The target is a bacterial single-stranded DNA-binding protein, a family that coats and protects exposed single-stranded DNA.

Target sequence: MFCQNLCIFSGRLGSDPEVKEFDWGTVLKFGIAVDMPRMDKTTNTWVNETSWANCEFIESKDNFGKGKGKTIRSLRKGDVVHVHTRFQNKDKFITFRVVDIFPEQKPREDSSYDLGGEPRSQRPAV

The binder is an antibody Fv, a paired VH and VL. Residues are numbered sequentially along each chain, not by an antibody scheme.

Starting design: VH: EVKLEESGGGLVQPGGSMKLSCVASRFSAIYSTINWVRQSPEKGLEWVAQIDKDNGTIATHYAESVKGRFTISRDDSKSSVYLQMNNLRAEDTGIYYCTGGAFTNWGQGTLVTVSA VL: DIVMTQAAPSVPVTPGESVSISCRSSKSLVDSNGHNALYWFLQRPGQSPQLLIYRASNRESGVPDRFSGSGSGTAFTLRISRVEAEDVGVYYCMQSLELPYTFGAGTKLELK

Every structure here is modelled, and every effect on binding comes from a computed interface score, not from an experiment.

In its modelled pose, the starting design lays CDR-H1 along the target strand around E18 to E21. VH I30 and S32 make backbone-to-backbone hydrogen bonds there, and VH Y31 reaches target E21. In CDR-H2, VH D52, K53 and D54 form salt bridges with target K20, E18 and K29. In CDR-H3, the backbone of VH G101 hydrogen-bonds to target E21, and VH A102 rests on E21 and F22. VL covers the neighbouring edge: R55 pairs with target D23, E60 pairs with K61, and Y54 lies against both of those target residues. This design is the first baseline, and a variant replaces it only if predicted to bind better.

### Variant 1: VH G101A, VL E60F

Would G101A in CDR-H3 together with E60F in CDR-L2 strengthen how the binder grips the target?

Prediction: No, the pair weakens the grip, and the baseline stays. At the start, the G101 backbone bonds to target E21 and VL E60 forms a salt bridge with target K61. The variant yields no pose firm enough to read new contacts from. Phenylalanine cannot carry E60's charge, which may contribute, but the two edits are not separated here.

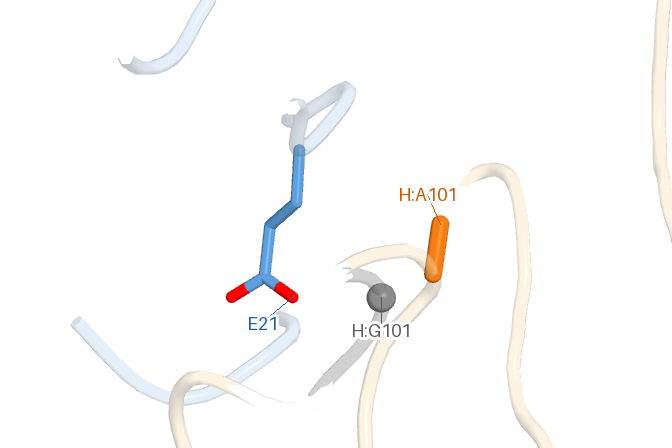
Close-up of VH G101A, with the old side chain in gray, the new one in orange and target E21 in blue. The close-ups each come from a single predicted structure, whose polar contacts are dashed; the text counts only contacts that most of the models share.

### Variant 2: VH G101L, VL E60F

Assume G101L and E60F were introduced. Is binding to the target predicted to drop?

Prediction: Yes, it is predicted to drop, so the baseline is unchanged. The same two starting contacts are at stake, to target E21 and K61, and again the model settles on no reliable placement. Leucine is much bulkier than glycine, but with E60F present once more, the loss cannot be pinned on either edit.

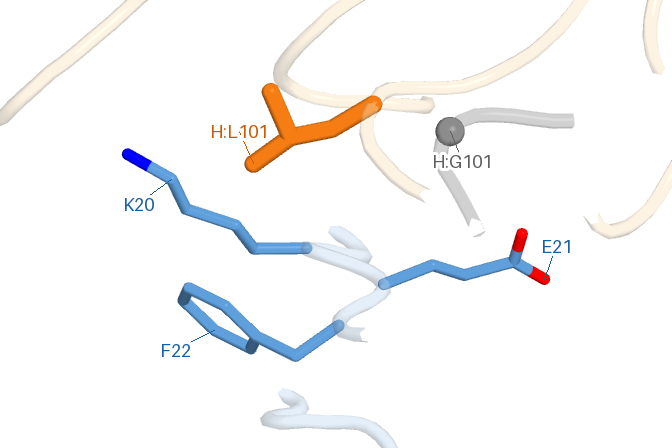
Close-up of VH G101L, with target K20, E21 and F22 drawn.

### Variant 3: VH I30E, VH G101P

Is it true that I30E in CDR-H1 plus G101P in CDR-H3 would leave binding to the target unaffected?

Prediction: No, binding would drop, and the baseline holds. I30 lies against target D16 and E18 and shares backbone hydrogen bonds with P17 and V19; G101 bonds to E21. No trustworthy pose shows what replaces these contacts. A likely factor is that I30E sets a negative charge beside two acidic target residues, though G101P may also matter.

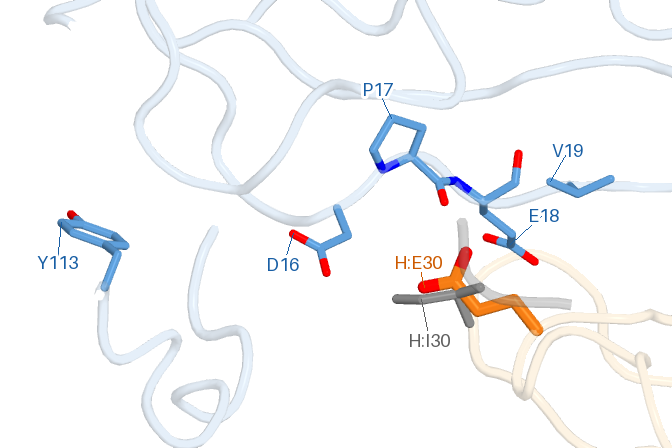
Close-up of VH I30E, with target D16, P17, E18, V19 and Y113 drawn.

### Variant 4: VH S28G, VH T104L

Say whether S28G in CDR-H1 with T104L in CDR-H3 hurts or helps the binder's binding to the target.

Prediction: Neither; binding stays about level, and the edits are not carried forward. S28 loses its packing on target R76, leaving G28 with only faint contact there and at D16. T104 is marginal before and after, near target E21. Elsewhere, the VH F27 backbone gains a hydrogen bond to R76, and VH N105 gains one to E21. These gains may offset the loss at position 28.

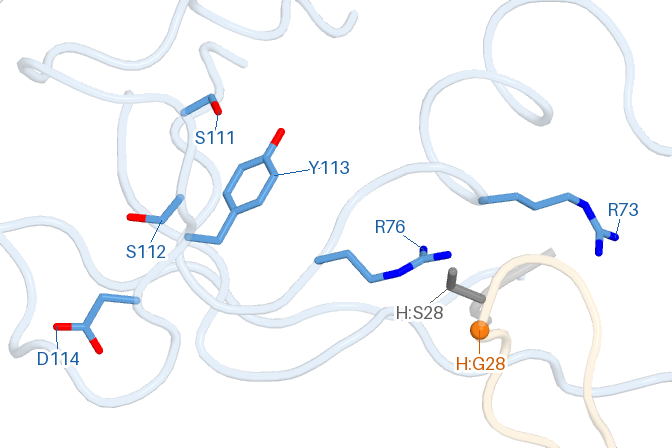
Close-up of VH S28G, with target R73, R76, S111, S112, Y113 and D114 drawn.

### Variant 5: VH S32V, VH G101A

What's the binding verdict on S32V in CDR-H1 combined with G101A in CDR-H3?

Prediction: Favorable, with stronger binding expected; both edits join the baseline. V32 keeps the backbone pairing with target V19 and now packs on E18, V19 and K20, whereas S32 packed on K20 alone and also bonded to V19's backbone. A101 keeps the backbone bond to target E21 and adds packing on it. The salt bridge from VH D52 to target K20 disappears. Valine's larger nonpolar surface plausibly helps, but the edits' shares are unknown.

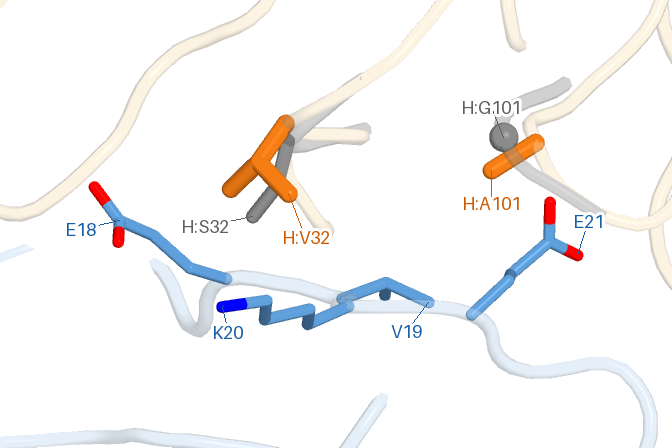
Close-up of VH S32V and G101A, with target E18, V19, K20 and E21 drawn.

### Variant 6: VH S28K, VH A29T, VH T57V

What verdict would you give S28K and A29T in CDR-H1, with T57V in CDR-H2, for binding the target?

Prediction: Favourable; binding goes up, and all three edits are carried forward. The contacts do not explain why. K28 still packs on target R76 but gives up S28's bond to the backbone of L75. T29 packs on V19 and R73, while A29's backbone bond to R73 goes. Position 57 has no steady target contact either way, and VH Y31 loses a hydrogen bond to R73.

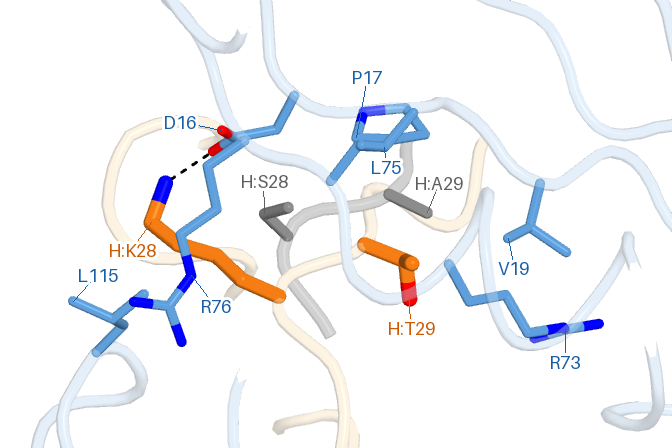
Close-up of VH S28K and A29T, with target D16, P17, V19, R73, L75, R76 and L115 drawn.

### Variant 7: VH T104Y

Would T104Y in CDR-H3 strengthen how the binder grips the target?

Prediction: Yes, it strengthens binding, and Y104 enters the baseline. T104 only grazes target E21 and K61. Y104 packs on E21, K61 and F64, and its side chain hydrogen-bonds to T26 and to the backbone of F22 and G25. The pose shifts, costing A101's backbone bond to E21. Since this edit stands alone, the gain is its own; tyrosine's combination of a broad aromatic ring and a polar hydroxyl is the likely reason.

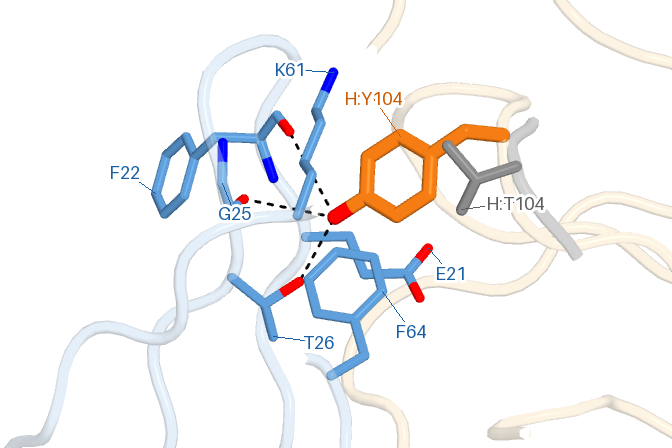
Close-up of VH T104Y, with target E21, F22, G25, T26, K61 and F64 drawn.

### Variant 8: VH Y104G, VL E60L

Assume Y104G and E60L were introduced. Is binding to the target predicted to drop?

Prediction: Yes, predicted to drop; the baseline keeps Y104 and E60. G104 has no steady contact with the target, so all of the tyrosine's packing and hydrogen bonds go. L60 still packs on target K61 but loses the salt bridge. A101's backbone bond to E21 returns as the pose shifts, evidently without making up the difference. Glycine has no side chain to fill the tyrosine's place, though E60L may share the blame.

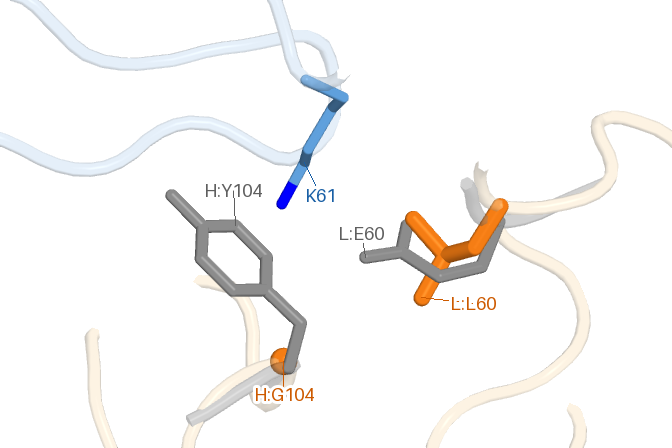
Close-up of VH Y104G and VL E60L, with target K61 drawn and the old binder laid onto the new pose.

### Variant 9: VH F103R, VL L97N

Is it true that F103R in CDR-H3 and L97N in CDR-L3 would leave binding to the target unaffected?

Prediction: No, binding would drop by a large margin, and neither edit is kept. Neither position holds a steady target contact before or after. The damage shows elsewhere: the pose moves, Y104 loses its bond to the backbone of target G25 and its packing on K61, and VH F27 leaves G65. Both edits swap a nonpolar side chain for a polar one, which may disturb the binder itself.

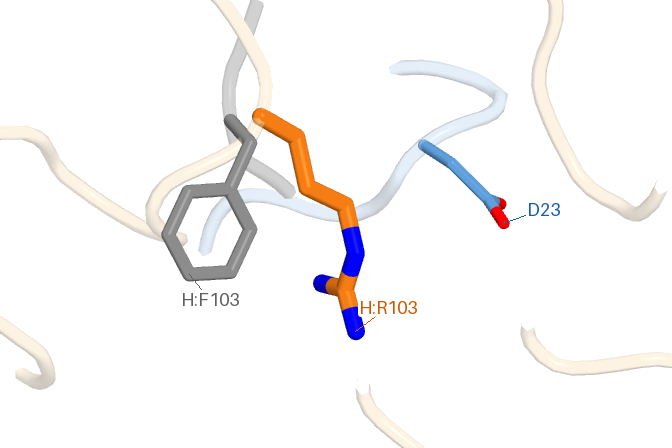
Close-up of VH F103R, with target D23 drawn and the old binder laid onto the new pose.

### Variant 10: VH F103R

Say whether F103R, on its own, hurts or helps the binder's binding to the target.

Prediction: Hurts, and badly; the baseline retains F103. This variant shows that F103R alone is enough for a large predicted loss. F103 has no steady target contact, while R103 comes near target K61, which carries the same positive charge. VL Y39, Y54 and R55 gain packing in the shifted pose, but VH K28 loses its salt bridge with target D16. Swapping an aromatic ring for a charge in this lysine-bearing neighbourhood is a plausible cause.

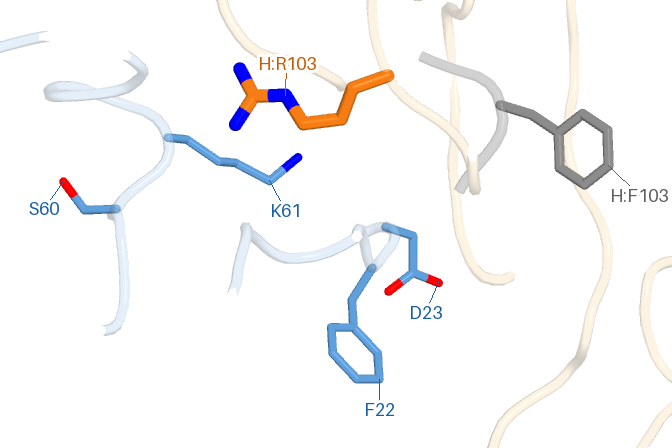
Close-up of VH F103R, with target F22, D23, S60 and K61 drawn and the old binder laid onto the new pose.

### Variant 11: VH I34V, VH F103R, VL E60F

What's the binding verdict on I34V in CDR-H1, F103R and E60F together?

Prediction: Unfavorable, with weaker binding expected; the baseline stands. Positions 34 and 103 make no steady target contact in either design. F60 still packs on target K61 but cannot keep the salt bridge. VH A102 also loses its packing on F22. F103R is costly alone, so it probably contributes here; the effects of I34V and E60F remain unresolved.

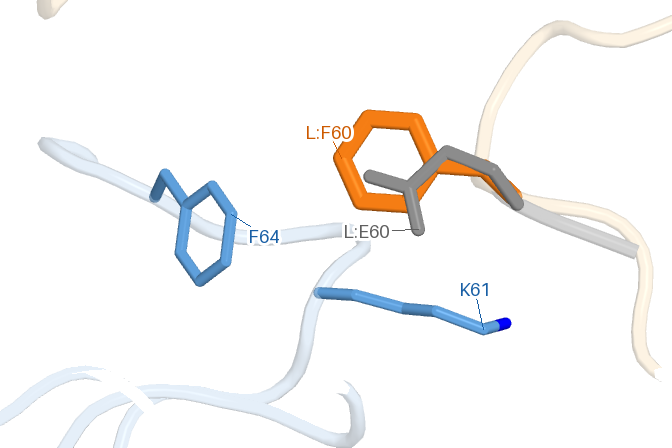
Close-up of VL E60F, with target K61 and F64 drawn and the old binder laid onto the new pose.

### Variant 12: VH T33I, VL E60F

What verdict would you give T33I in CDR-H1 with E60F for binding the target?

Prediction: Unfavourable; binding goes down, and neither edit is adopted. T33 has no steady contact in the baseline, and I33 only brushes target K20. F60 again keeps packing on K61 without the salt bridge. Y104 loses its bond to the backbone of G25, and V32 its packing on E18. The lost charge pairing is a reasonable suspect, but T33I is not ruled out.

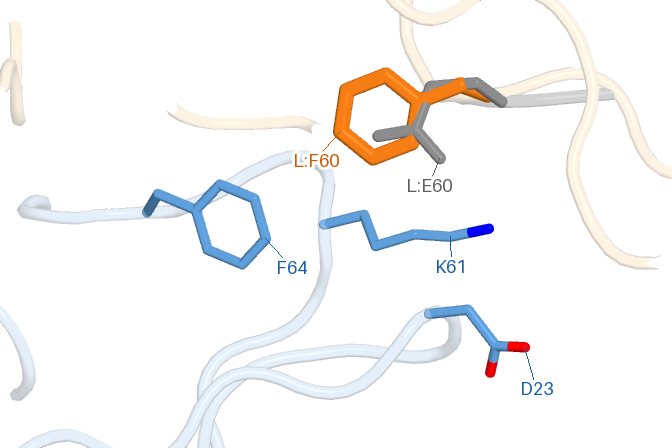
Close-up of VL E60F, with target D23, K61 and F64 drawn.

### Variant 13: VH F103R, VL E60F

Would F103R paired with E60F strengthen how the binder grips the target?

Prediction: No, it weakens the grip, and the baseline is unchanged. R103 barely meets target E21. F60 moves onto F64, an aromatic pairing that does not compensate for the salt bridge lost at K61. Y104 also gives up its packing on K61 and its bond to the backbone of G25. F103R's cost when alone makes it a likely contributor.

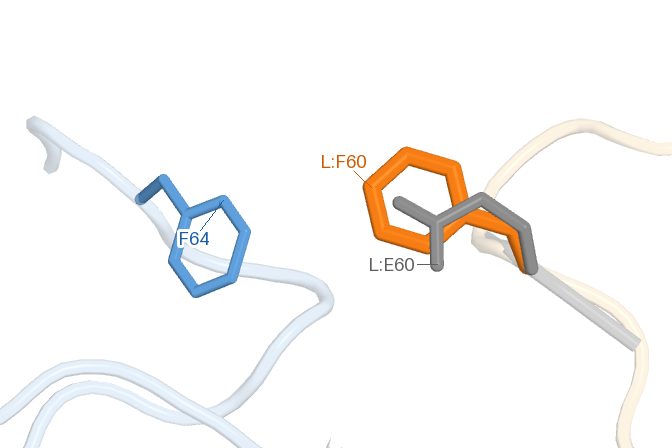
Close-up of VL E60F, with target F64 drawn and the old binder laid onto the new pose.

### Variant 14: VH F103R, VH Y104N

Assume F103R and Y104N were introduced. Is binding to the target predicted to drop?

Prediction: Yes, predicted to drop sharply; the baseline keeps both aromatics. R103 finds no steady contact, and N104 merely skims target E21 and K61, where Y104 packed firmly and made several hydrogen bonds. Asparagine is polar but has no aromatic ring, so it probably cannot cover the same surface. F103R adds a cost of its own.

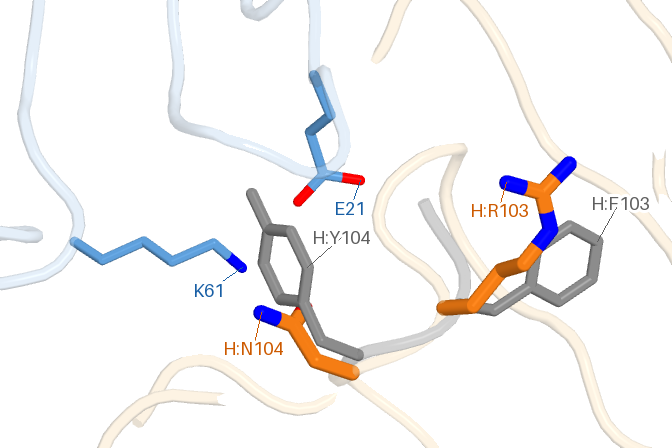
Close-up of VH Y104N and F103R, with target E21 and K61 drawn and the old binder laid onto the new pose.

### Variant 15: VH N105H, VL Y54N

Is it true that N105H in CDR-H3 and Y54N in the VL framework, beside CDR-L2, would leave binding to the target unaffected?

Prediction: No, binding would rise, and both edits join the baseline. N105's hydrogen bond to target E21 gives way to H105 packing on F64, plausibly a favorable meeting of two aromatic rings. N54 keeps only slight contact with D23 and K61, where Y54 packed on D23. The backbones of A101 and A102 now both bond to E21, and Y104 adds packing on F22. Which edit matters more is unknown.

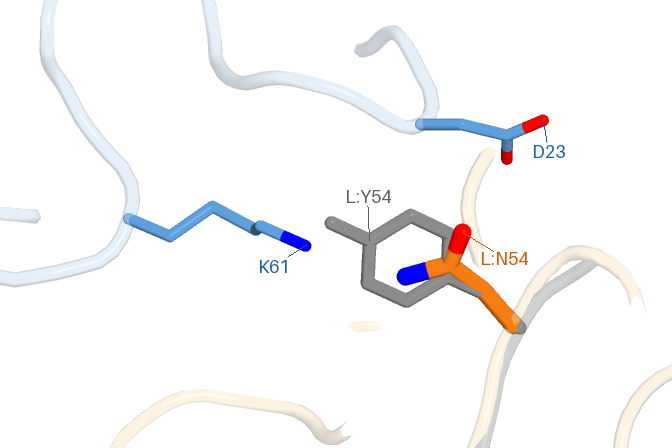
Close-up of VL Y54N, with target D23 and K61 drawn and the old binder laid onto the new pose.

### Variant 16: VH G100K

Say whether G100K in CDR-H3 hurts or helps the binder's binding to the target.

Prediction: Hurts, by a large margin, so G100 stays. Glycine lightly touches target E21, and the lysine variant gives no dependable pose. Opposite charges might have suggested an attraction to E21, so charge alone does not account for the result; the bulk of lysine is a possible reason.

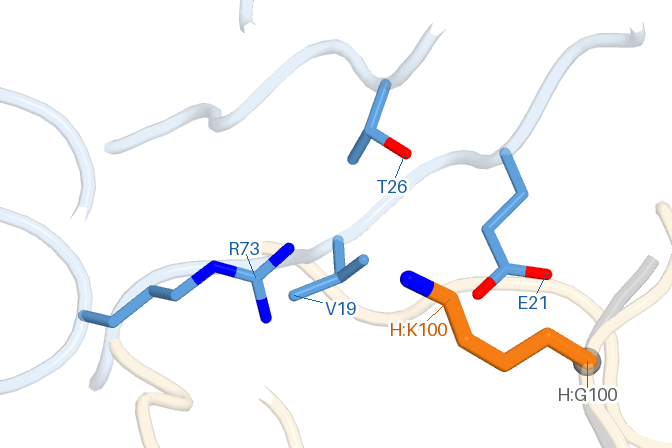
Close-up of VH G100K, with target V19, E21, T26 and R73 drawn and the variant laid onto the earlier design's pose.

### The overall best

The best design is the baseline left by VH N105H and VL Y54N. It also carries VH S28K, A29T, S32V, T57V, G101A and T104Y, and is predicted to bind far better than the starting design.

Final design: VH: EVKLEESGGGLVQPGGSMKLSCVASRFKTIYVTINWVRQSPEKGLEWVAQIDKDNGVIATHYAESVKGRFTISRDDSKSSVYLQMNNLRAEDTGIYYCTGAAFYHWGQGTLVTVSA VL: DIVMTQAAPSVPVTPGESVSISCRSSKSLVDSNGHNALYWFLQRPGQSPQLLINRASNRESGVPDRFSGSGSGTAFTLRISRVEAEDVGVYYCMQSLELPYTFGAGTKLELK

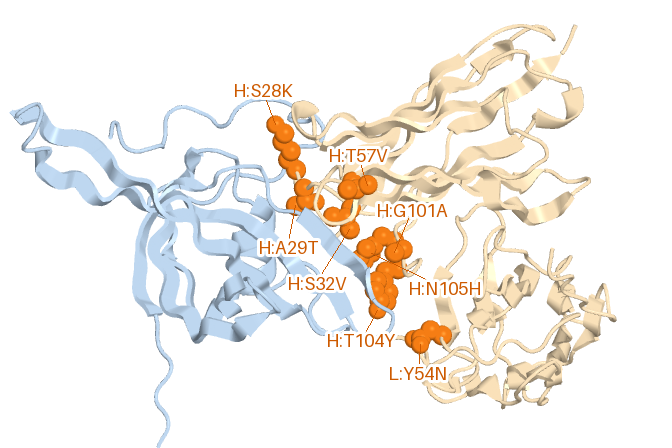
The whole final complex, with the target pale blue, the binder pale orange and the side chains that differ from the start shown as orange spheres.

### What this target wants from a binder

The predictions favor a CDR-H1 that runs along the target strand near E18 to E21. VH I30 and V32 supply nonpolar side chains and backbone pairing there. Acid at position 30 looks unwise, though it was tried only alongside G101P. Lysine at 28 can pair with target D16 in the final model, but it arrived with other edits.

In CDR-H3, position 104 has the clearest case: it wants tyrosine, large, aromatic and able to hydrogen-bond. Glycine and asparagine there accompany losses. Position 103 should stay aromatic rather than become arginine, even without touching the target steadily. Position 100 favors glycine over lysine. Alanine at 101 is compatible with strong predicted binding, and histidine at 105 offers an aromatic partner for target F64.

On VL, an acid at position 60 suits target K61. Every variant replacing it with phenylalanine or leucine is predicted to bind worse, but always with another edit present. VL R55 and VH K53 pair with target D23 and E18 in the final model; neither was varied, so their importance is inferred from contacts alone. Not every salt bridge is essential: the one from VH D52 to target K20 vanishes in a variant predicted to improve.